# Editing a minibinder against the phosphatase SixA

A catalytic histidine, flanked by arginines, marks the active site of SixA, a bacterial phosphohistidine phosphatase and the target of this 73-residue minibinder. Every structure and binding outcome here is a computer prediction, not a measurement.

Target sequence: MAVTLFIMRHGDAEPAQALKADAVRPLSTMGEHEVLASATWLNDYIQQRGGNGLDWLTVSPYIRAQQTATIVESEVAVSTRDICEDAVPESNPETFVDWFFAMLQTHHMNAKHVMLVSHMPFISYLVATLDKQTPPLLFPTAAMAEIRIDVNAGRAEFVRMIAPSAAE

Starting binder: DFERYLEQLVKNISSEDLDDEEDFNSIARIIKDAVQKYNVKDLNPIAKMLQDRGFTEEQIEKLLNKVEELLAQ

Backbone model:
């Protein structure tokens, strides 16, 4: 069973404020535009392959990730969206991988396109955990790592980094 | 190859990333882990790559001081 996973870093966020927790720090206006560009690219990608959008969108509980996912949903149809408590900045990639493959095999057996919206440094090490030939990567904000997954083999391959807004 | 990996890492750092404390700390940790993995003894090549990317001496010093701090832990 072949699945394409897009690992997306949230868009640019407003600066930290001294009296507010990091988890509630929202997207900036620039971040919203970055995410829209990535979402537009993703919709075109999926439609060109005859897909009907994202089968599964799993998202960090942090507000900036949730806002990112909401913008993605404005451009890309999403069958199921949930919150992943193990996708915060300091999460353990091996714990996530174990859970993620289990979910693909039990709840998302017919999925073709899935997405995670989360944060560095977790996603940098997650790519390296999924594909041992790829070292940890830095993600531009709103960038997506394309991962090709063979669910039955338990293998994943990093294909490329997609960052439509970073073309400067 | 450490130099190719480092070039790819530095390519993806933005000026805004270095101004945000969470992003700054994440970048420093990834660099620190790479330095440890490849047993790098001298951070000057990293400073050079950052300078070539157009970062200021202040930004470079702040980042590499954080990397050294993390390496000492």

Each mutant is compared with the parent sequence, the best design up to that point.

1. Q: Binder Gln8, in helix 1, has no steady target contact, while loop residue Ile13 rests on target Leu138. Do Gln8Trp and Ile13Met weaken or strengthen predicted binding? A: Neither; it's steady, and the parent sequence stays. Trp8 reaches target Leu137, but Met13 only grazes Leu138, so a gain may offset a loss.

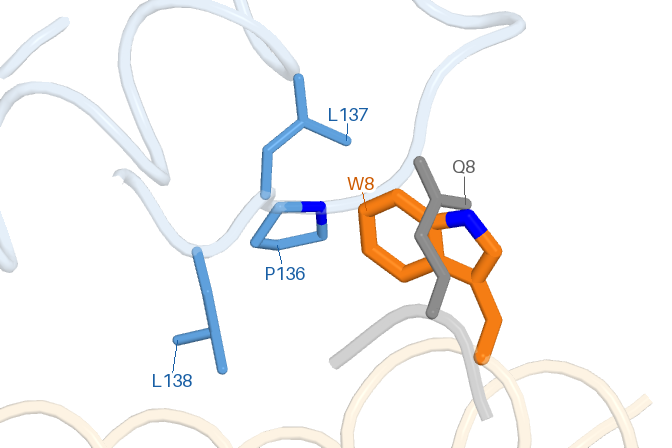
Gln8Trp near target Leu137 and Leu138, with the old side chain gray, the new one orange and target residues blue. In every panel, a dashed line is a polar contact in that particular model; the description keeps to bonds found in a majority of the models.

2. Q: Binder Asp17, in helix 2, forms a salt bridge with target Arg9, and Ile30, in helix 3, lies against target Tyr125 and Leu138. Do Asp17Met and Ile30Leu weaken the interaction? A: No, the modelled interaction tightens, and both edits enter the parent sequence. Met17 covers Leu138, Leu30 keeps Tyr125, and binder Arg29 settles onto target Pro121 and Tyr125. Burying this greasy surface plausibly outweighs the lost salt bridge.

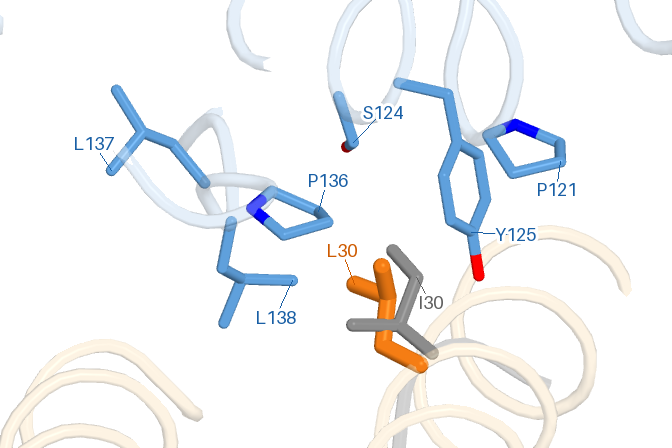
Ile30Leu beside target Tyr125 and Leu138.

3. Q: In binder helix 1, Leu6 makes no lasting target contact and Asn12 brushes target Leu138; in helix 3, Arg29 lies on target Pro121 and Tyr125. Would the Leu6Ile, Asn12Lys, Arg29Lys mutant be a stronger or a weaker candidate? A: Stronger, the prediction suggests, so all three edits carry forward. Each position keeps essentially the same contacts, which leaves the gain unexplained.

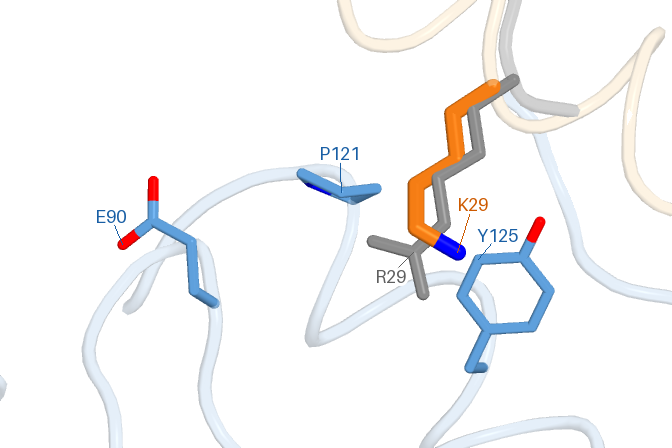
Arg29Lys near target Glu90, Pro121 and Tyr125.

4. Q: Binder Lys12 skims target Leu138. Binder Glu22, in helix 3, pairs with target Arg9, Arg25 and Arg64 and hydrogen-bonds to the catalytic His10. Would Lys12Asp with Glu22Ser be a step backward? A: No, in the model it's more like standing still, and the parent sequence remains. Ser22 retains only a faint touch on Arg25, while Asp12 leans on Leu138. The contacts don't explain why losing that charged network costs so little.

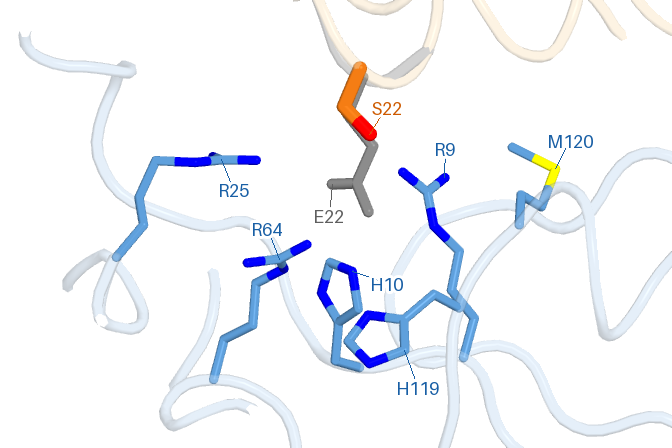
Glu22Ser among target Arg9, His10, Arg25 and Arg64.

5. Q: Binder Tyr5, in helix 1, sits on target Pro135 and Pro136 and hydrogen-bonds to the Pro136 backbone; Glu21, in helix 3, grazes target Ala16. Say whether Tyr5Phe with Glu21Ala raises predicted binding. A: It doesn't; it lowers it, and neither edit is kept. Phe5 still meets the prolines but has no hydroxyl for the hydrogen bond, a likely cost, though Ala21 also loses touch with the target.

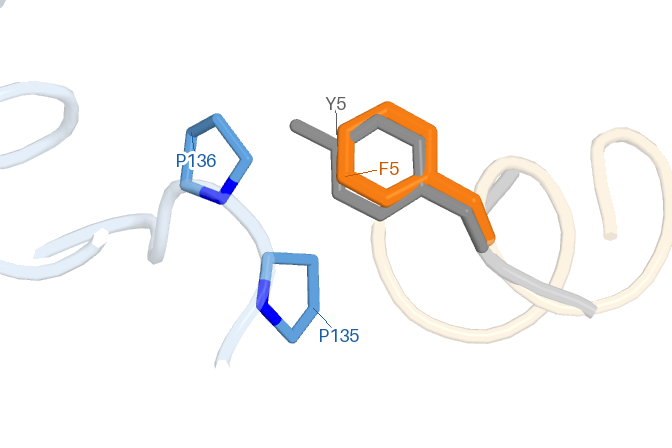
Tyr5Phe against target Pro135 and Pro136.

6. Q: Binder Met17 covers target Leu138, and binder Glu22 engages the target's arginines and His10. Before I put Met17Leu and Glu22Gln on the order sheet, tell me: do they hurt binding? A: Yes, predicted binding suffers badly, so we drop them. Leu17 hardly reaches target Arg9 or Leu138, and neutral Gln22 trades salt bridges for hydrogen bonds to target Asp22, Arg25 and Arg64. Lost charge may contribute, but cannot be the whole story, since the Ser22 mutant held steady.

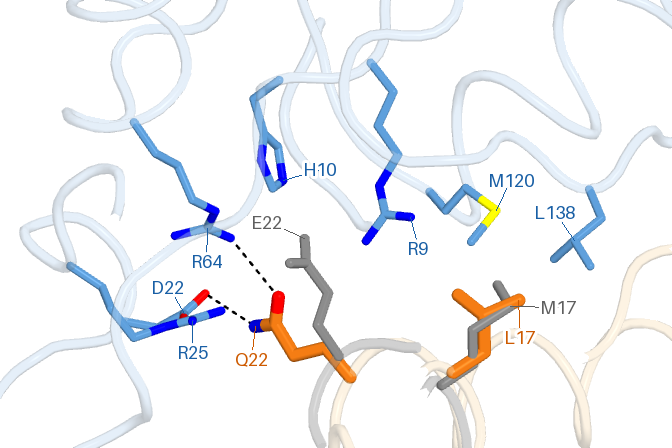
Glu22Gln and Met17Leu near target Arg9, Asp22, Arg25, Arg64 and Leu138.

7. Q: Binder Ser15, in helix 2, has no steady target contact, and Glu21 just brushes target Ala16. Do Ser15Pro and Glu21Pro weaken or strengthen binding? A: They strengthen it in the model, and both join the parent sequence. Pro15 stays clear of the target, while Pro21 nestles against Ala16. Binder Asp20 takes over target Arg25 from Glu22, which now presses on target His10 and hydrogen-bonds to His119. Prolines near the starts of helices may stiffen this stretch in a helpful shape.

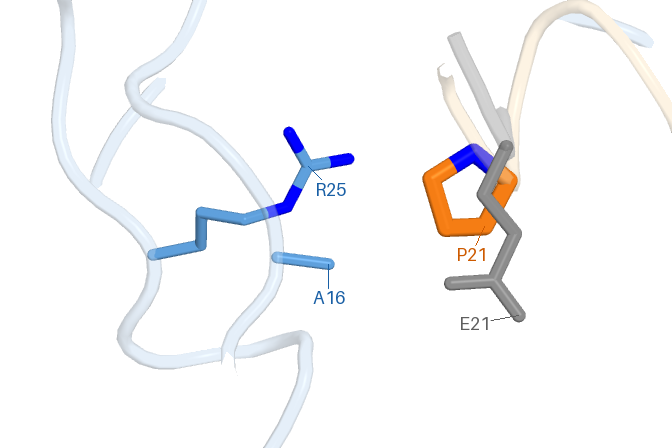
Glu21Pro beside target Ala16 and Arg25.

8. Q: Binder loop residue Asp20 pairs with target Arg25, and Lys29 lies along target Pro121 and Tyr125, with a backbone hydrogen bond to the latter. Do Asp20Asn and Lys29Phe weaken the interaction? A: Yes, they sharply weaken the predicted interaction and are discarded. Asn20 lets go of Arg25, Phe29 keeps only its packing on Tyr125, and binder Glu22 shifts from target Arg9 and His10 to Arg25. Either the lost charge or the rigid ring could be responsible.

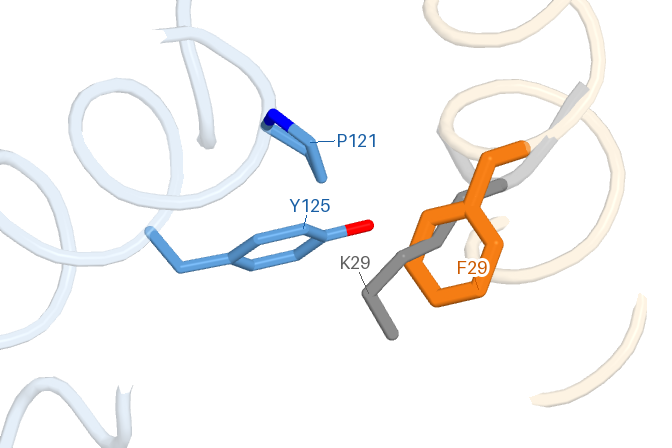
Lys29Phe beside target Pro121 and Tyr125.

9. Q: Binder Lys12 grazes target Leu138, Met17 covers it, and Leu30 rests on target Tyr125 and Pro136. Would the Lys12Asn, Met17Asn, Leu30Ile mutant be stronger or weaker? A: Much weaker, by prediction, so the parent sequence stands. Asn12 still grazes Leu138, Asn17 leaves the target, and Ile30 loses Pro136. Binder Asp20 and Pro21 also lose their partners, suggesting a wider change in seating.

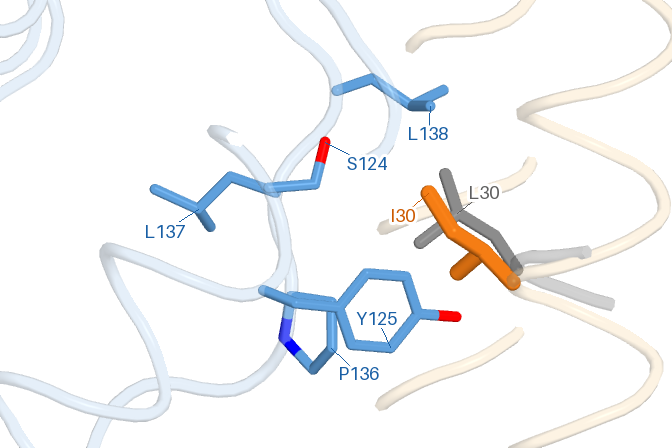
Leu30Ile near target Tyr125, Pro136 and Leu138.

10. Q: Start again from binder Lys12 at the edge of target Leu138, and Leu30 on target Tyr125 and Pro136. Would Lys12Leu with Leu30Ala be a step backward? A: Yes, computed binding worsens greatly, and we keep neither. Leu12 gains a hold on Leu138 as binder Met17 loses its own, and Ala30 scarcely reaches Tyr125. Alanine probably leaves this hydrophobic patch underfilled.

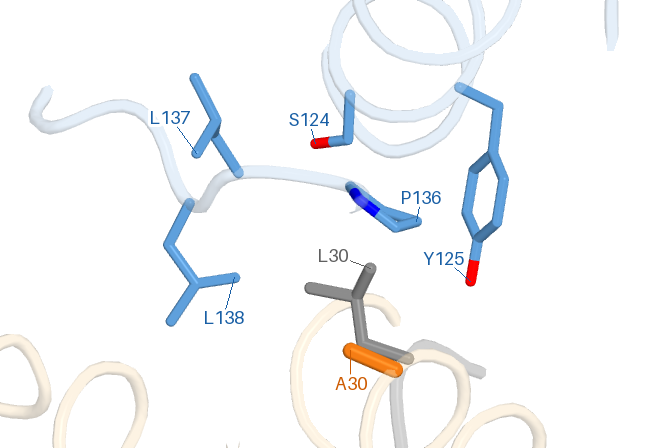
Leu30Ala facing target Tyr125 and Pro136.

11. Q: Binder Met17 lies on target Leu138, and Ser26, in helix 3, fits against target Met120 and Pro121. Say whether Met17Ser with Ser26Gly raises binding. A: It doesn't; predicted binding is flat, and the parent sequence is unchanged. Ser17 loses contact and Gly26 makes very little. However, binder Ile27 picks up Leu138, Pro21 meets target Arg25, and Glu22 hydrogen-bonds to the Met120 backbone, which may compensate.

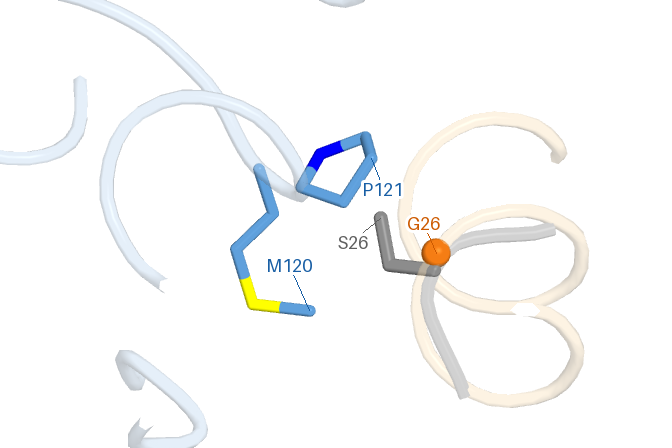
Ser26Gly beside target Met120 and Pro121.

12. Q: Along binder helix 3, Glu22 binds target Arg9, Arg64, His10 and His119, Ser26 meets target Met120 and Pro121, and Asp33 hydrogen-bonds to target Tyr125. Before I order Glu22Lys, Ser26Ala and Asp33Asn, do they hurt binding? A: Yes, predicted binding suffers severely, and they are set aside. The model cannot place this mutant reliably, so its contacts are unknown. Repulsion between lysine and the arginines is a reasonable suspect, though the edits cannot be separated.

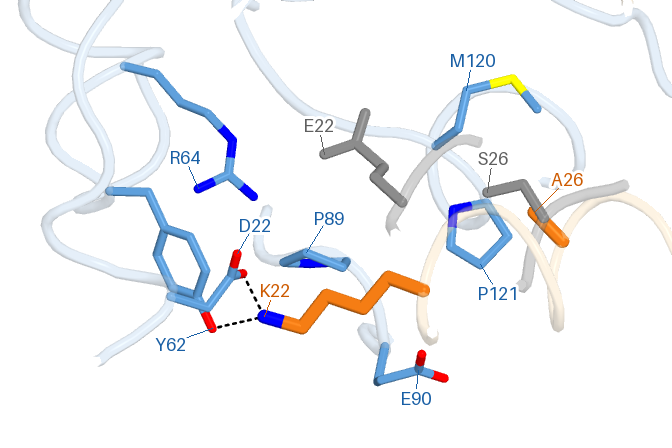
Glu22Lys and Ser26Ala near target Asp22, Arg64, Met120 and Pro121.

13. Q: Binder Met17 touches target Leu138, and Leu30 touches target Tyr125 and Pro136. Do Met17Ile and Leu30Phe weaken or strengthen binding? A: Neither; the prediction is steady, and we retain the parent sequence. Phe30 spreads across target Met120, Pro121, Ser124, Tyr125, Pro136 and Leu138, but Ile17 and binder Leu9 both come off Leu138. The ring seems to fit, perhaps replacing packing that its neighbours supplied.

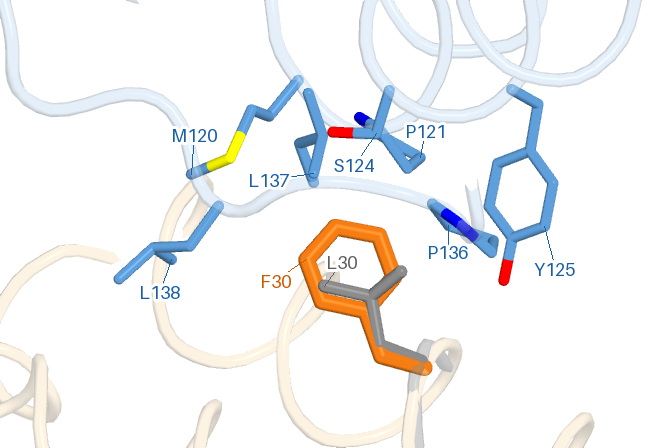
Leu30Phe among target Met120, Pro121, Ser124, Tyr125, Pro136 and Leu138.

14. Q: Binder Glu22 sits among the target's active-site arginines and histidines, and Leu30 on target Tyr125 and Pro136. Do Glu22Pro and Leu30Ala weaken the interaction? A: Yes, the computed interaction is far weaker, and neither is adopted. No trustworthy bound arrangement emerges. Proline offers no charge and may distort the backbone, while alanine removes hydrophobic bulk.

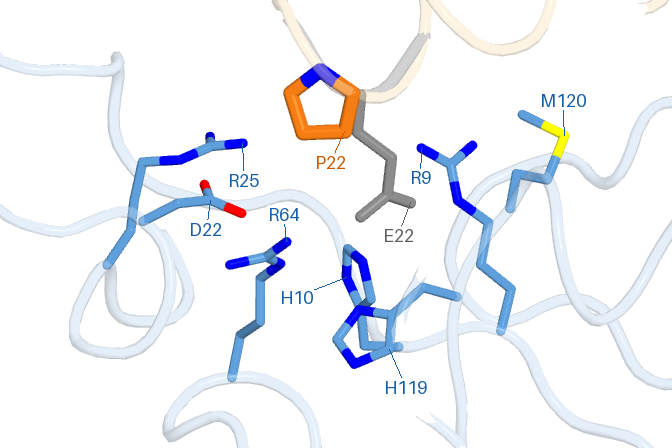
Glu22Pro, overlaid on the parent sequence's pose, near target Arg9, His10, Arg64 and His119.

15. Q: Take binder Met17, on target Leu138, and Leu30, on target Tyr125 and Pro136. Would the Met17Lys, Leu30Ala mutant be stronger or weaker? A: Far weaker, the model indicates, so it goes no further. Lys17 finds no steady partner, Ala30 only skims Tyr125, and binder Tyr5 loses target Pro135 and its hydrogen bond to Pro136. Every mutant carrying Ala30 fares badly, which implicates it, although it never appears alone.

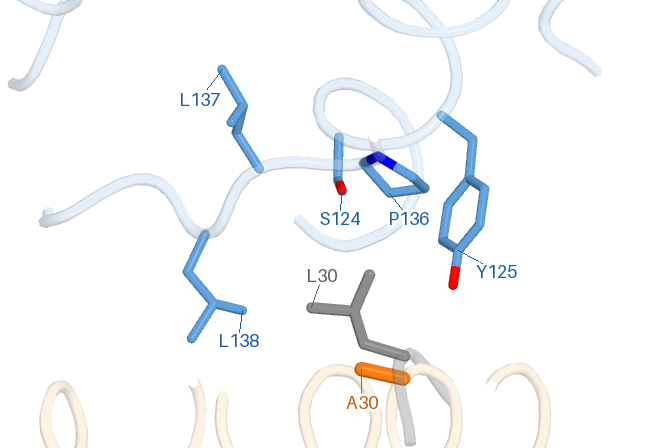
Leu30Ala near target Tyr125, Pro136 and Leu138.

16. Q: Binder Ser26 lies against target Met120 and Pro121, one helical turn from Leu30 on target Tyr125 and Pro136. Would Ser26Gln with Leu30Phe be a step backward? A: Yes, predicted binding worsens sharply, and the parent sequence stays. The binder's placement is too uncertain to read contacts. Since Phe30 is tolerated in mutant 13, the longer Gln26 may crowd the interface, alone or together with the ring.

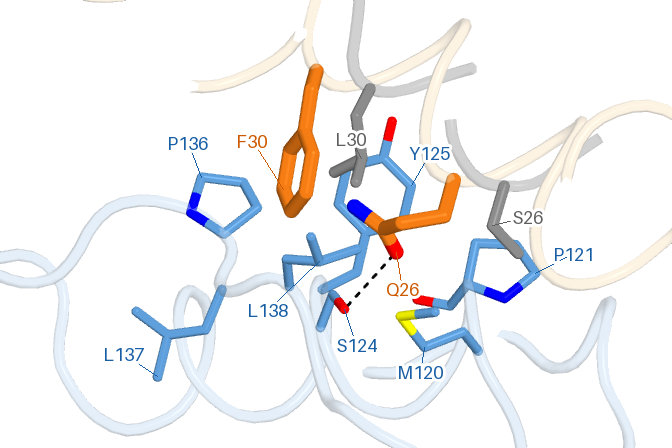
Leu30Phe and Ser26Gln near target Met120, Pro121 and Tyr125.

The best design overall is mutant 7, carrying Leu6Ile, Asn12Lys, Ser15Pro, Asp17Met, Glu21Pro, Arg29Lys and Ile30Leu. It is predicted to bind far better than the starting binder, with a confidently modelled interface.

Final binder: DFERYIEQLVKKISPEMLDDPEDFNSIAKLIKDAVQKYNVKDLNPIAKMLQDRGFTEEQIEKLLNKVEELLAQ

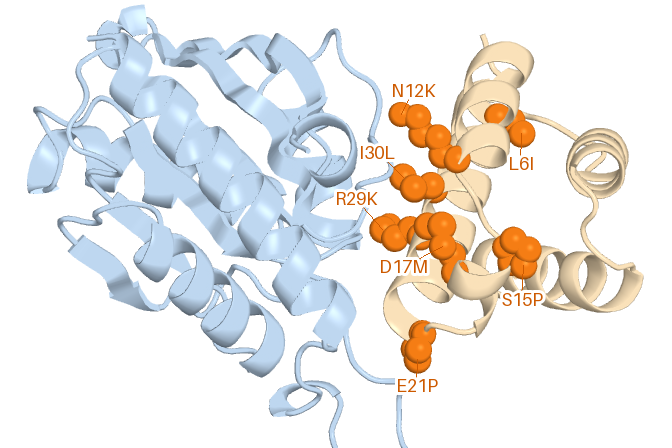
The final complex, with the target pale blue, the binder pale orange and side chains that differ from the start as orange spheres.

What does SixA want from a binder? Edits always come in groups here, so each preference is an inference. At the target's basic active site, the predictions favor acidic binder residues: Asp20 for Arg25, Glu22 for Arg9, Arg64 and the histidines, and Asp23 for Arg9, with Pro21 alongside on target Ala16. Serine at binder position 22 is tolerated in one combination, whereas glutamine, lysine and proline appear only in much weaker mutants.

On the target's hydrophobic patch, the predictions favor leucine at binder position 30, or phenylalanine in a suitable setting, and a small residue at 26. Binder Lys29 and Asp33 hold target Tyr125, and Tyr5 offers its hydroxyl to the target Pro136 backbone. Binder Leu9 and Met17 cover target Leu138, though Met17 can be spared when other residues take over. The predictions counsel against alanine at binder position 30, extra bulk at 26, positive charge at 22 and removing the Tyr5 hydroxyl.